Engineer: The target is a PAAR domain-containing protein from Morganellaceae: MLKNIIRQGDKTSHGGSVLSGDECFQVLGKGVARVNDPVSCPKCGGHQTIVEGTSTTVGTNQQGVALEGMKTSCGAVLIASQTLCQIKIM

The starting design is a 63-residue minibinder: MIVEREIEGEEFVVNLEGKSVKEAKAILRLVMRDLEKGTKFSMGPDANLFMREMILRFLRENQ

A model of the two together, with the target as the first chain:
């Protein structure tokens, strides 16, 4: 199963955006989003974070990588802005 | 080799489906820049080197 990689700046289903990414793991020039990276949420407000990630593909500090369809702390769904770089999950 | 062990779990893929040779070359040059900037812990140095060599092979064969 192939899933698009989420990066800094990508949107959520609640109209929010991924606020940071891994500077040492970039995809097409933008840092890859990871578990616990901050996410803005106009709908829910407050502090939100990415709460799902990959188990073996990790960024700096061993944080899992966020993929399209994964969720934030308020239940928003992450939406990828690119379809070229993907993770195959077996 | 570490790369073969990770093939059974999660694998990084560059999707070139529907791309012309010109478009594929441009995309792979951008991926090369990504690989040069960072270290991927789960893939390790050998996997990054393998991916880089496969990209360079593609670029040479499609000049």
């Amino acid at each position: 199963m192939l899933k698009n990689i989420i990066r800094q700046g990508d949107k959520t289903s609640h109209g929010g955006s991924v606020l940071s990414g891994d500077e040492c793991f970039q995809v097409l020039g933008k840092g890859v989003a990871r578990v616990n990276d901050p996410v803005s949420c106009p709908k829910c407000g407050g502090h939100q974070t990415i709460v799902e990630g990959t188990s073996t593909t990790v960024g700096t500090n061993q944080q899992g990588v966020a993929l399209e369809g994964m969720k934030t702390s308020c239940g928003a769904v992450l939406i990828a802005s690119q379809t070229l770089c993907q993770i195959k999950i077996m | 080799m570490i790369v073969e062990r990770e093939i059974e779990g999660e694998e990084f893929v560059v999707n070139l489906e529907g791309k012309s040779v010109k478009e594929a070359k441009a995309i792979l040059r951008l991926v090369m820049r990504d690989l040069e900037k960072g270290t991927k812990f789960s893939m390790g140095p050998d996997a990054n080197l393998f991916m880089r060599e496969m990209i360079l092979r593609f670029l040479r064969e499609n000049q």

Where does it sit?

Analyst: Every structure and outcome here is computed, and none is measured. The binder's second strand pairs with the target backbone at Leu84, Gln86 and Lys88, placing binder Phe12 against target Ile5, Cys85 and Ile87. From the binder's first helix, Asp34 hydrogen-bonds to the backbone of a target loop at Leu28 and Gly29.

Engineer: What do the binder substitutions G18D and F41D do?

Analyst: They are predicted to be advantageous and are carried forward. Neither loop position contacts the target steadily, before or after, so the benefit may be indirect. Elsewhere, binder Asn15 gains a hydrogen bond to target Gln86, while binder Asp34 and Ser42 settle against target Leu28 and Phe25, respectively.

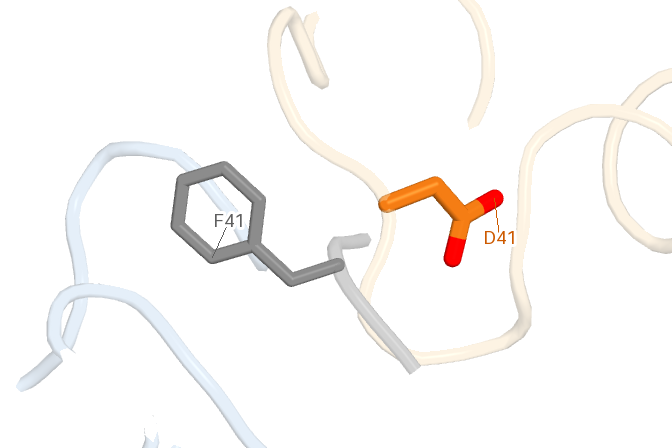
F41D, with the old binder overlaid on the new pose: old side chains are gray, new ones orange and target residues blue, though none is near enough to appear here. The close-ups each come from a single predicted structure, whose polar contacts are dashed; only those that persist from model to model count as bonds in the text.

Engineer: And F12Q with S42M?

Analyst: The calculation strongly disfavors them and cannot place the binder reliably. Binder Phe12 had rested among target Ile5, Phe25, Cys85 and Ile87. Polar glutamine probably suits that hydrophobic patch poorly, though methionine could also crowd the space Ser42 occupied beside target Phe25.

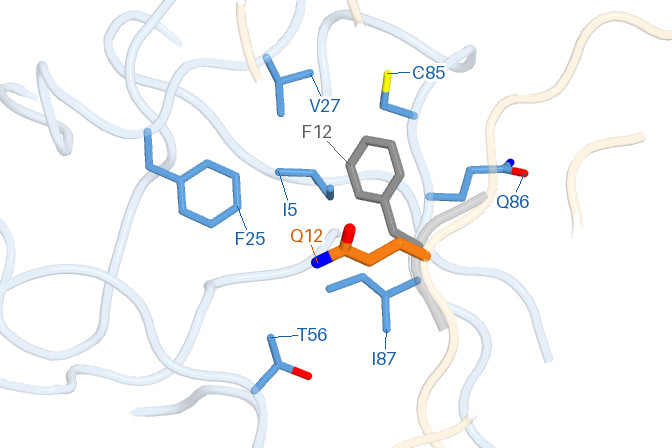
F12Q among target Ile5, Phe25, Cys85 and Ile87.

Engineer: What about E8N and K37Q?

Analyst: Predicted affinity is lower. Binder position 8 still meets target Thr56, and 37 still grazes target Gln26. Binder Glu10 and Ser42 lose packing against target Ser55 and Thr57, but the substituted residues' own contacts offer no explanation.

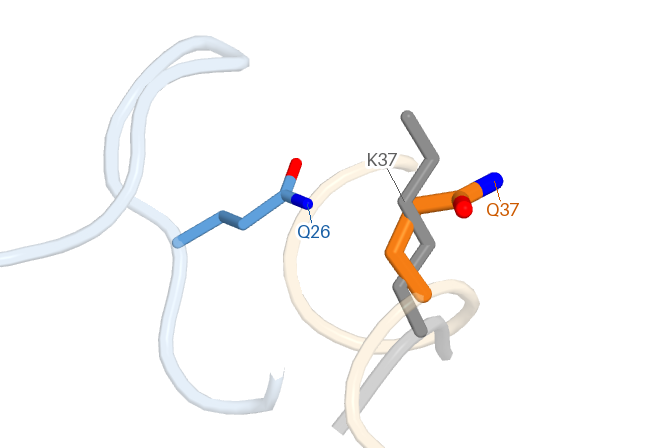
K37Q beside target Gln26.

Engineer: How do V13S and S42V fare?

Analyst: The modelled interface deteriorates. Binder Ser13 keeps the backbone bond to target Gln86 but loses valine's contact with target Leu2, plausibly because it offers less nonpolar surface. Binder Val42 retains target Phe25 while giving up Thr57 and Val58, so either substitution could be responsible.

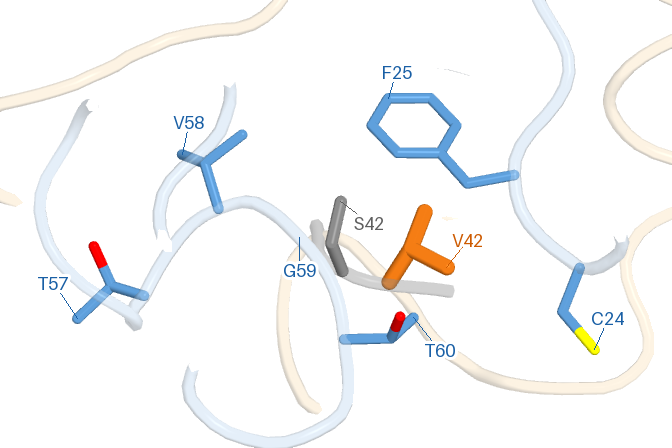
S42V near target Phe25, Thr57 and Val58.

Engineer: The next step pairs D18G with D41L.

Analyst: It is inferior by the score, so both aspartates stay. Binder Leu41 gains contact with target Phe25, but binder Ser42 loses it, and binder Asn15 loses its bond to target Gln86. An added hydrophobic contact need not be a net gain.

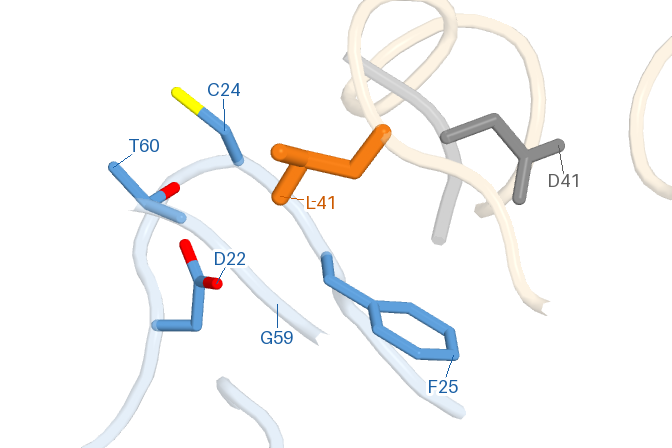
D41L near target Asp22, Cys24 and Phe25.

Engineer: What happens with N15T and K37R?

Analyst: They are predicted to be very damaging. Binder Thr15 preserves the hydrogen bonds to target Leu84 and Gln86 but lacks asparagine's packing against Leu84. Binder Arg37, like lysine, only brushes target Gln26, and binder Leu30 leaves target Leu28. These modest changes hardly explain so large a drop.

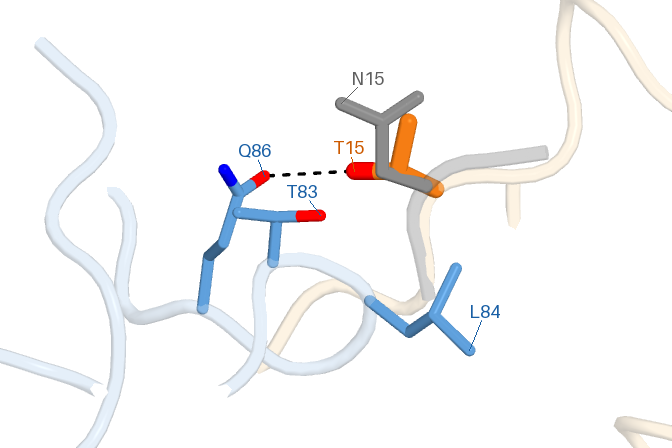
N15T beside target Thr83, Leu84 and Gln86.

Engineer: And V13L with K37Q?

Analyst: The calculation disfavors the pair. The longer binder Leu13 reaches target Lys88 as well as Leu2, and binder Gln37 stays peripheral. Binder Asn15 again loses its bond to target Gln86, which may outweigh the extra packing.

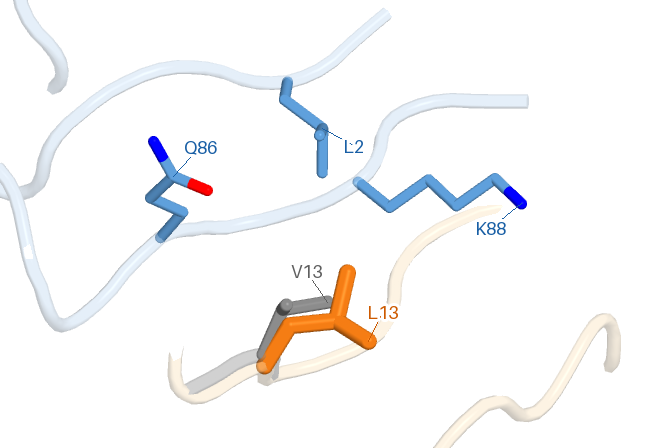
V13L beside target Leu2, Gln86 and Lys88.

Engineer: What do I27M and R52K do?

Analyst: The modelled interface improves greatly, making this the best design so far. Binder Ile27 touched target Leu84, whereas the longer, flexible methionine spans Leu84 and Leu28. The pose shifts, bringing binder Leu16 onto target Leu84 and binder Glu4 into a salt bridge with target Lys88. Binder position 52 has no lasting contact either way, so bridging the leucines is a plausible cause, though it is not isolated.

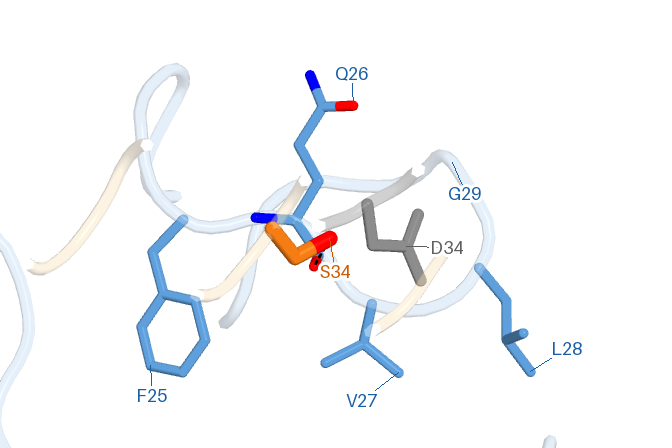
I27M and R52K, with target Leu28 and Leu84.

Engineer: What about R33E, G44A, P45Q and A47L together?

Analyst: Predicted affinity is higher, and all four are kept. In the binder's second helix, Ala44 rests against target Phe25, which glycine only skimmed, and Leu47 extends alanine's Phe25 contact to target Cys85. Binder Glu33 and Gln45 make no steady contact. Fuller coverage of the hydrophobic patch may explain the group's gain.

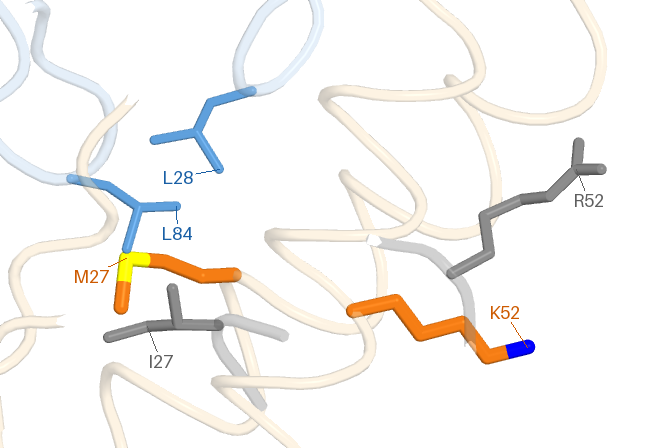
I27M and R52K, with target Leu28 and Leu84.

Engineer: Before the following step, what do E11K and D34S do when made on the earlier design carrying only G18D and F41D?

Analyst: Against that design, predicted affinity is far lower, and no reliable pose emerges. Binder Asp34 had hydrogen-bonded to the backbone of target Leu28 and Gly29, which the shorter serine may not reach. Binder Lys11 also brings a positive charge near target Lys88. The two effects cannot be separated, and the design with Ala44 and Leu47 remains the best design so far.

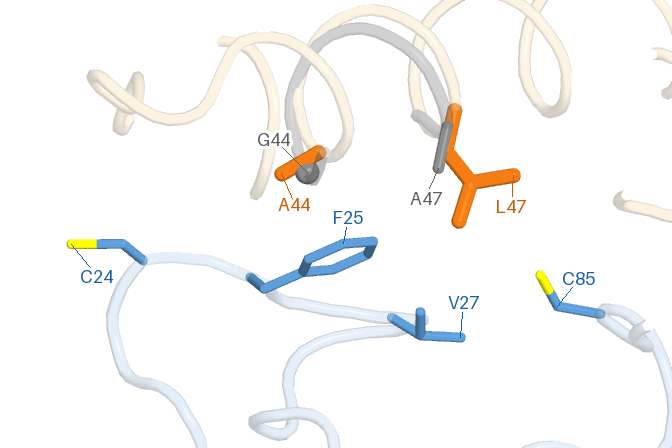
A47L and G44A near target Cys24, Phe25, Val27 and Cys85.

Engineer: How do E11P and M27E fare on that design?

Analyst: They are predicted to be tolerated, without a gain, and are not kept. Binder Pro11 retains a backbone bond to target Lys88 and adds packing there. Binder Glu27 still touches target Leu28 and Leu84, perhaps through the nonpolar stem of its side chain.

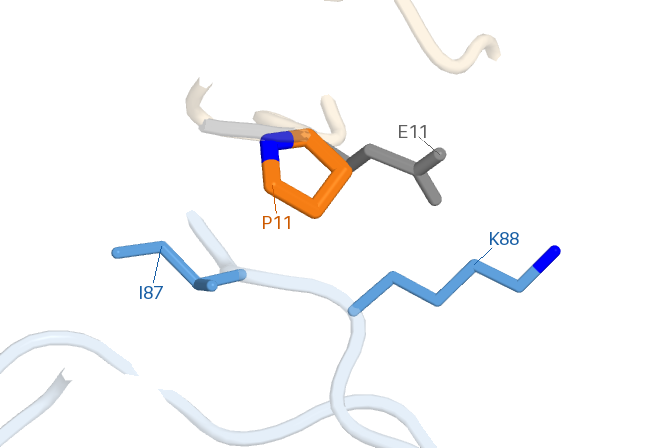
E11P beside target Ile87 and Lys88.

Engineer: And E11Q with M27F?

Analyst: Predicted affinity is about the same, so the best design so far stands. Binder Gln11 keeps the backbone bond to target Lys88, which needs no particular side chain, and binder Phe27 spans the same two target leucines as methionine.

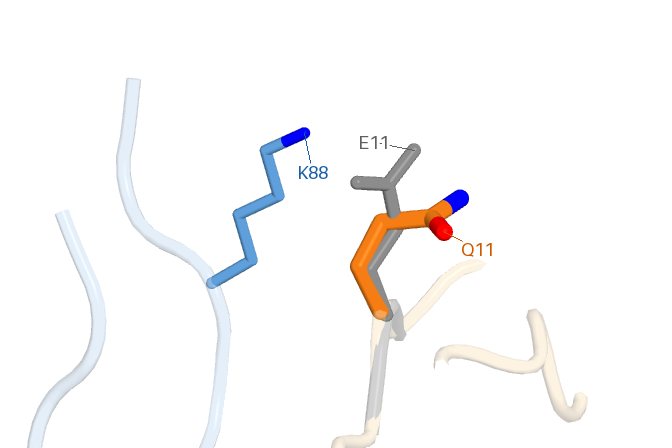
E11Q beside target Lys88.

Engineer: The next step combines E10D and L47Y.

Analyst: It is roughly level by the score and is not adopted. Binder Tyr47 additionally reaches target Ile5 and Val27 and bonds to the Gln86 backbone. The shorter binder Asp10 holds target Thr56 but loses Ile87. Gains and losses may cancel.

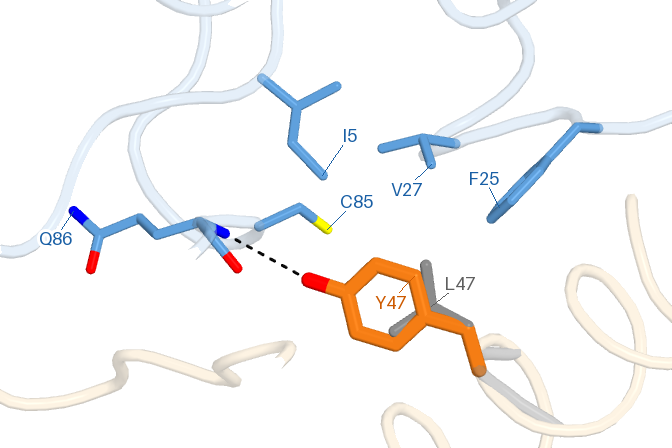
L47Y among target Ile5, Phe25, Val27, Cys85 and Gln86.

Engineer: What happens with G9Q and N48Y?

Analyst: The modelled interface deteriorates sharply. Binder Gln9 gains contact with target Met90, and binder Tyr48, like asparagine, bonds to the backbone of target Gln26. Elsewhere, packing against target Thr56, Thr83 and Gln26 is lost. Replacing a flexible loop glycine or adding a bulky ring could each disturb the fit.

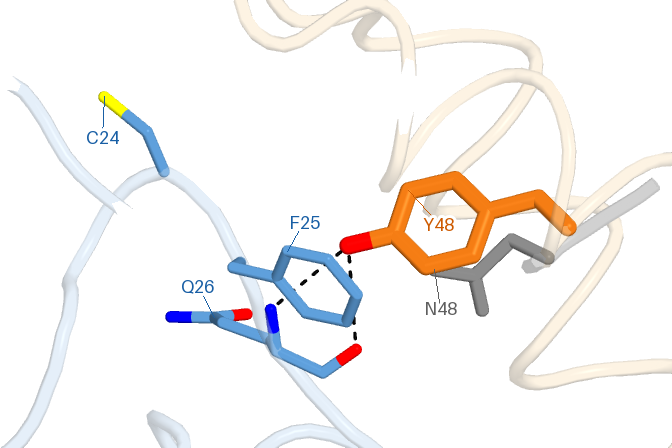
N48Y near target Cys24, Phe25 and Gln26.

Engineer: What about M27E, V31I, D41F and A44G?

Analyst: The set is strongly disfavored by the calculation. Binder Glu27 loses target Leu28, binder Gly44 loses target Phe25, and the salt bridge to target Lys88 disappears. Binder Ile31 gains target Leu84 and Cys85, and binder Phe41 removes a like charge near target Asp22, but neither appears to compensate. Since M27E was tolerated alongside E11P, glutamate alone is an unlikely explanation.

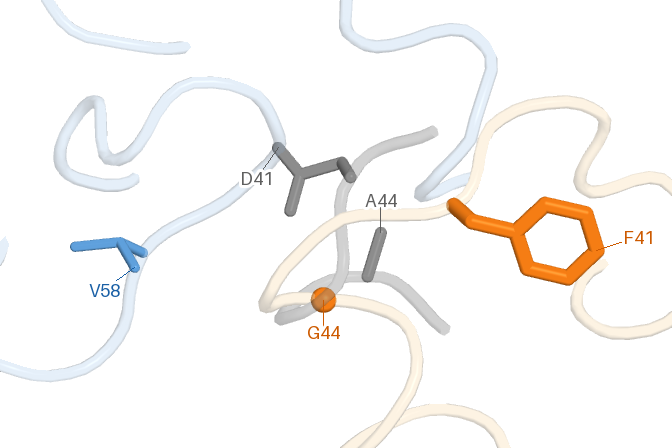
D41F and A44G with target Val58, the old binder overlaid on the new pose.

Engineer: And A44M with N48Y?

Analyst: Predicted affinity is much lower. Binder Met44 keeps contact with target Phe25 and binder Tyr48 adds packing against target Gln26, but binder Asp34 loses its hold on target Gln26, Leu28 and Gly29. The added bulk may displace it. Both steps containing N48Y fare badly, though neither isolates it.

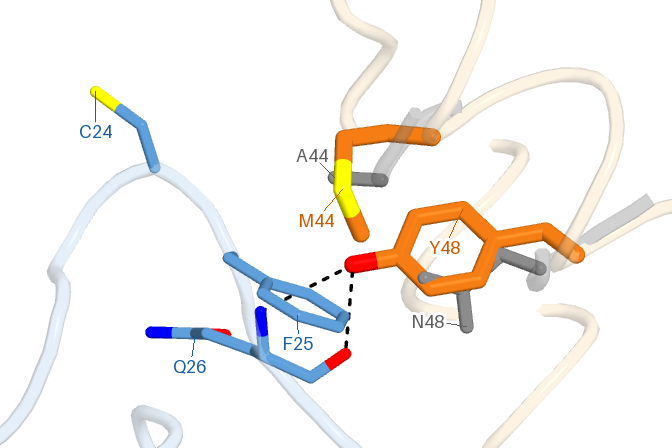
A44M and N48Y near target Cys24, Phe25 and Gln26.

Engineer: What do E10P and V13A do?

Analyst: They are predicted to be tolerated but bring no gain and are not kept. Binder Pro10 still rests on target Thr56, without glutamate's hydrogen bond or its reach to Ile87. Binder Ala13 keeps target Leu2 and the backbone bond to Gln86, which may be enough.

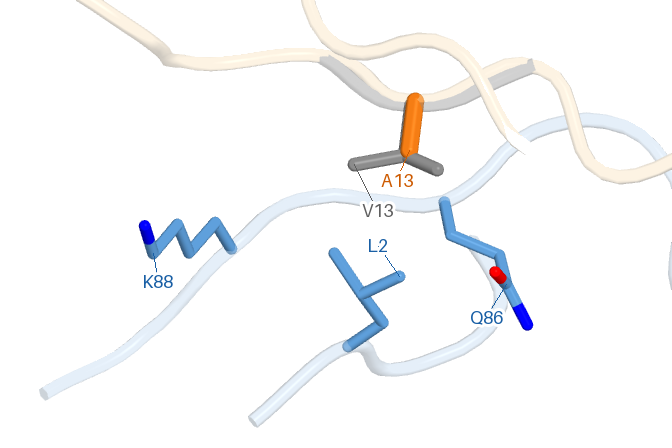
V13A beside target Leu2, Gln86 and Lys88.

Engineer: Which design is best overall?

Analyst: The one carrying G18D, I27M, R33E, F41D, G44A, P45Q, A47L and R52K is far superior to the start by the score, with a confidently predicted interface: MIVEREIEGEEFVVNLEDKSVKEAKAMLRLVMEDLEKGTKDSMAQDLNLFMKEMILRFLRENQ

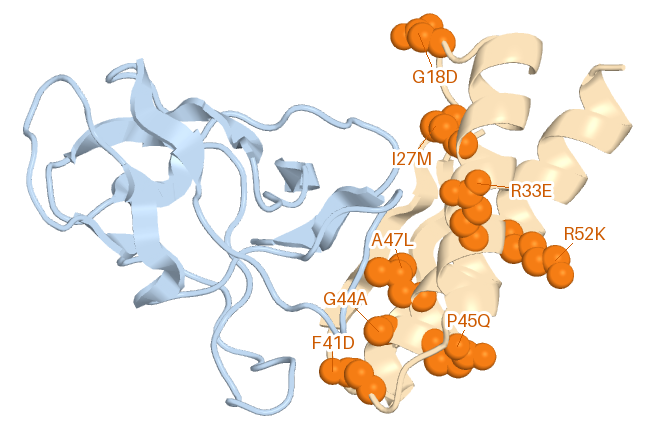
The final complex, with the target pale blue, the binder pale orange and side chains that differ from the start as orange spheres.

Engineer: So what does this target want from a binder?

Analyst: The predictions favor a strand paired with target Leu84, Gln86 and Lys88, with hydrophobic cover beside it. On the binder, that means Phe12 against target Ile5, Phe25 and Ile87, a long side chain at 27 spanning target Leu28 and Leu84, and alanine at 44 with leucine or tyrosine at 47 over target Phe25. They also favor a small nonpolar residue at binder position 13 and polar anchors at Asn15, Asp34 and Asn48, while binder positions 10 and 11 accept several side chains.

Because substitutions come in groups, each preference is an inference. The predictions argue against combinations that make binder position 12 polar, shorten Asp34, or put bulk at 48 beside the target's Gln26 loop.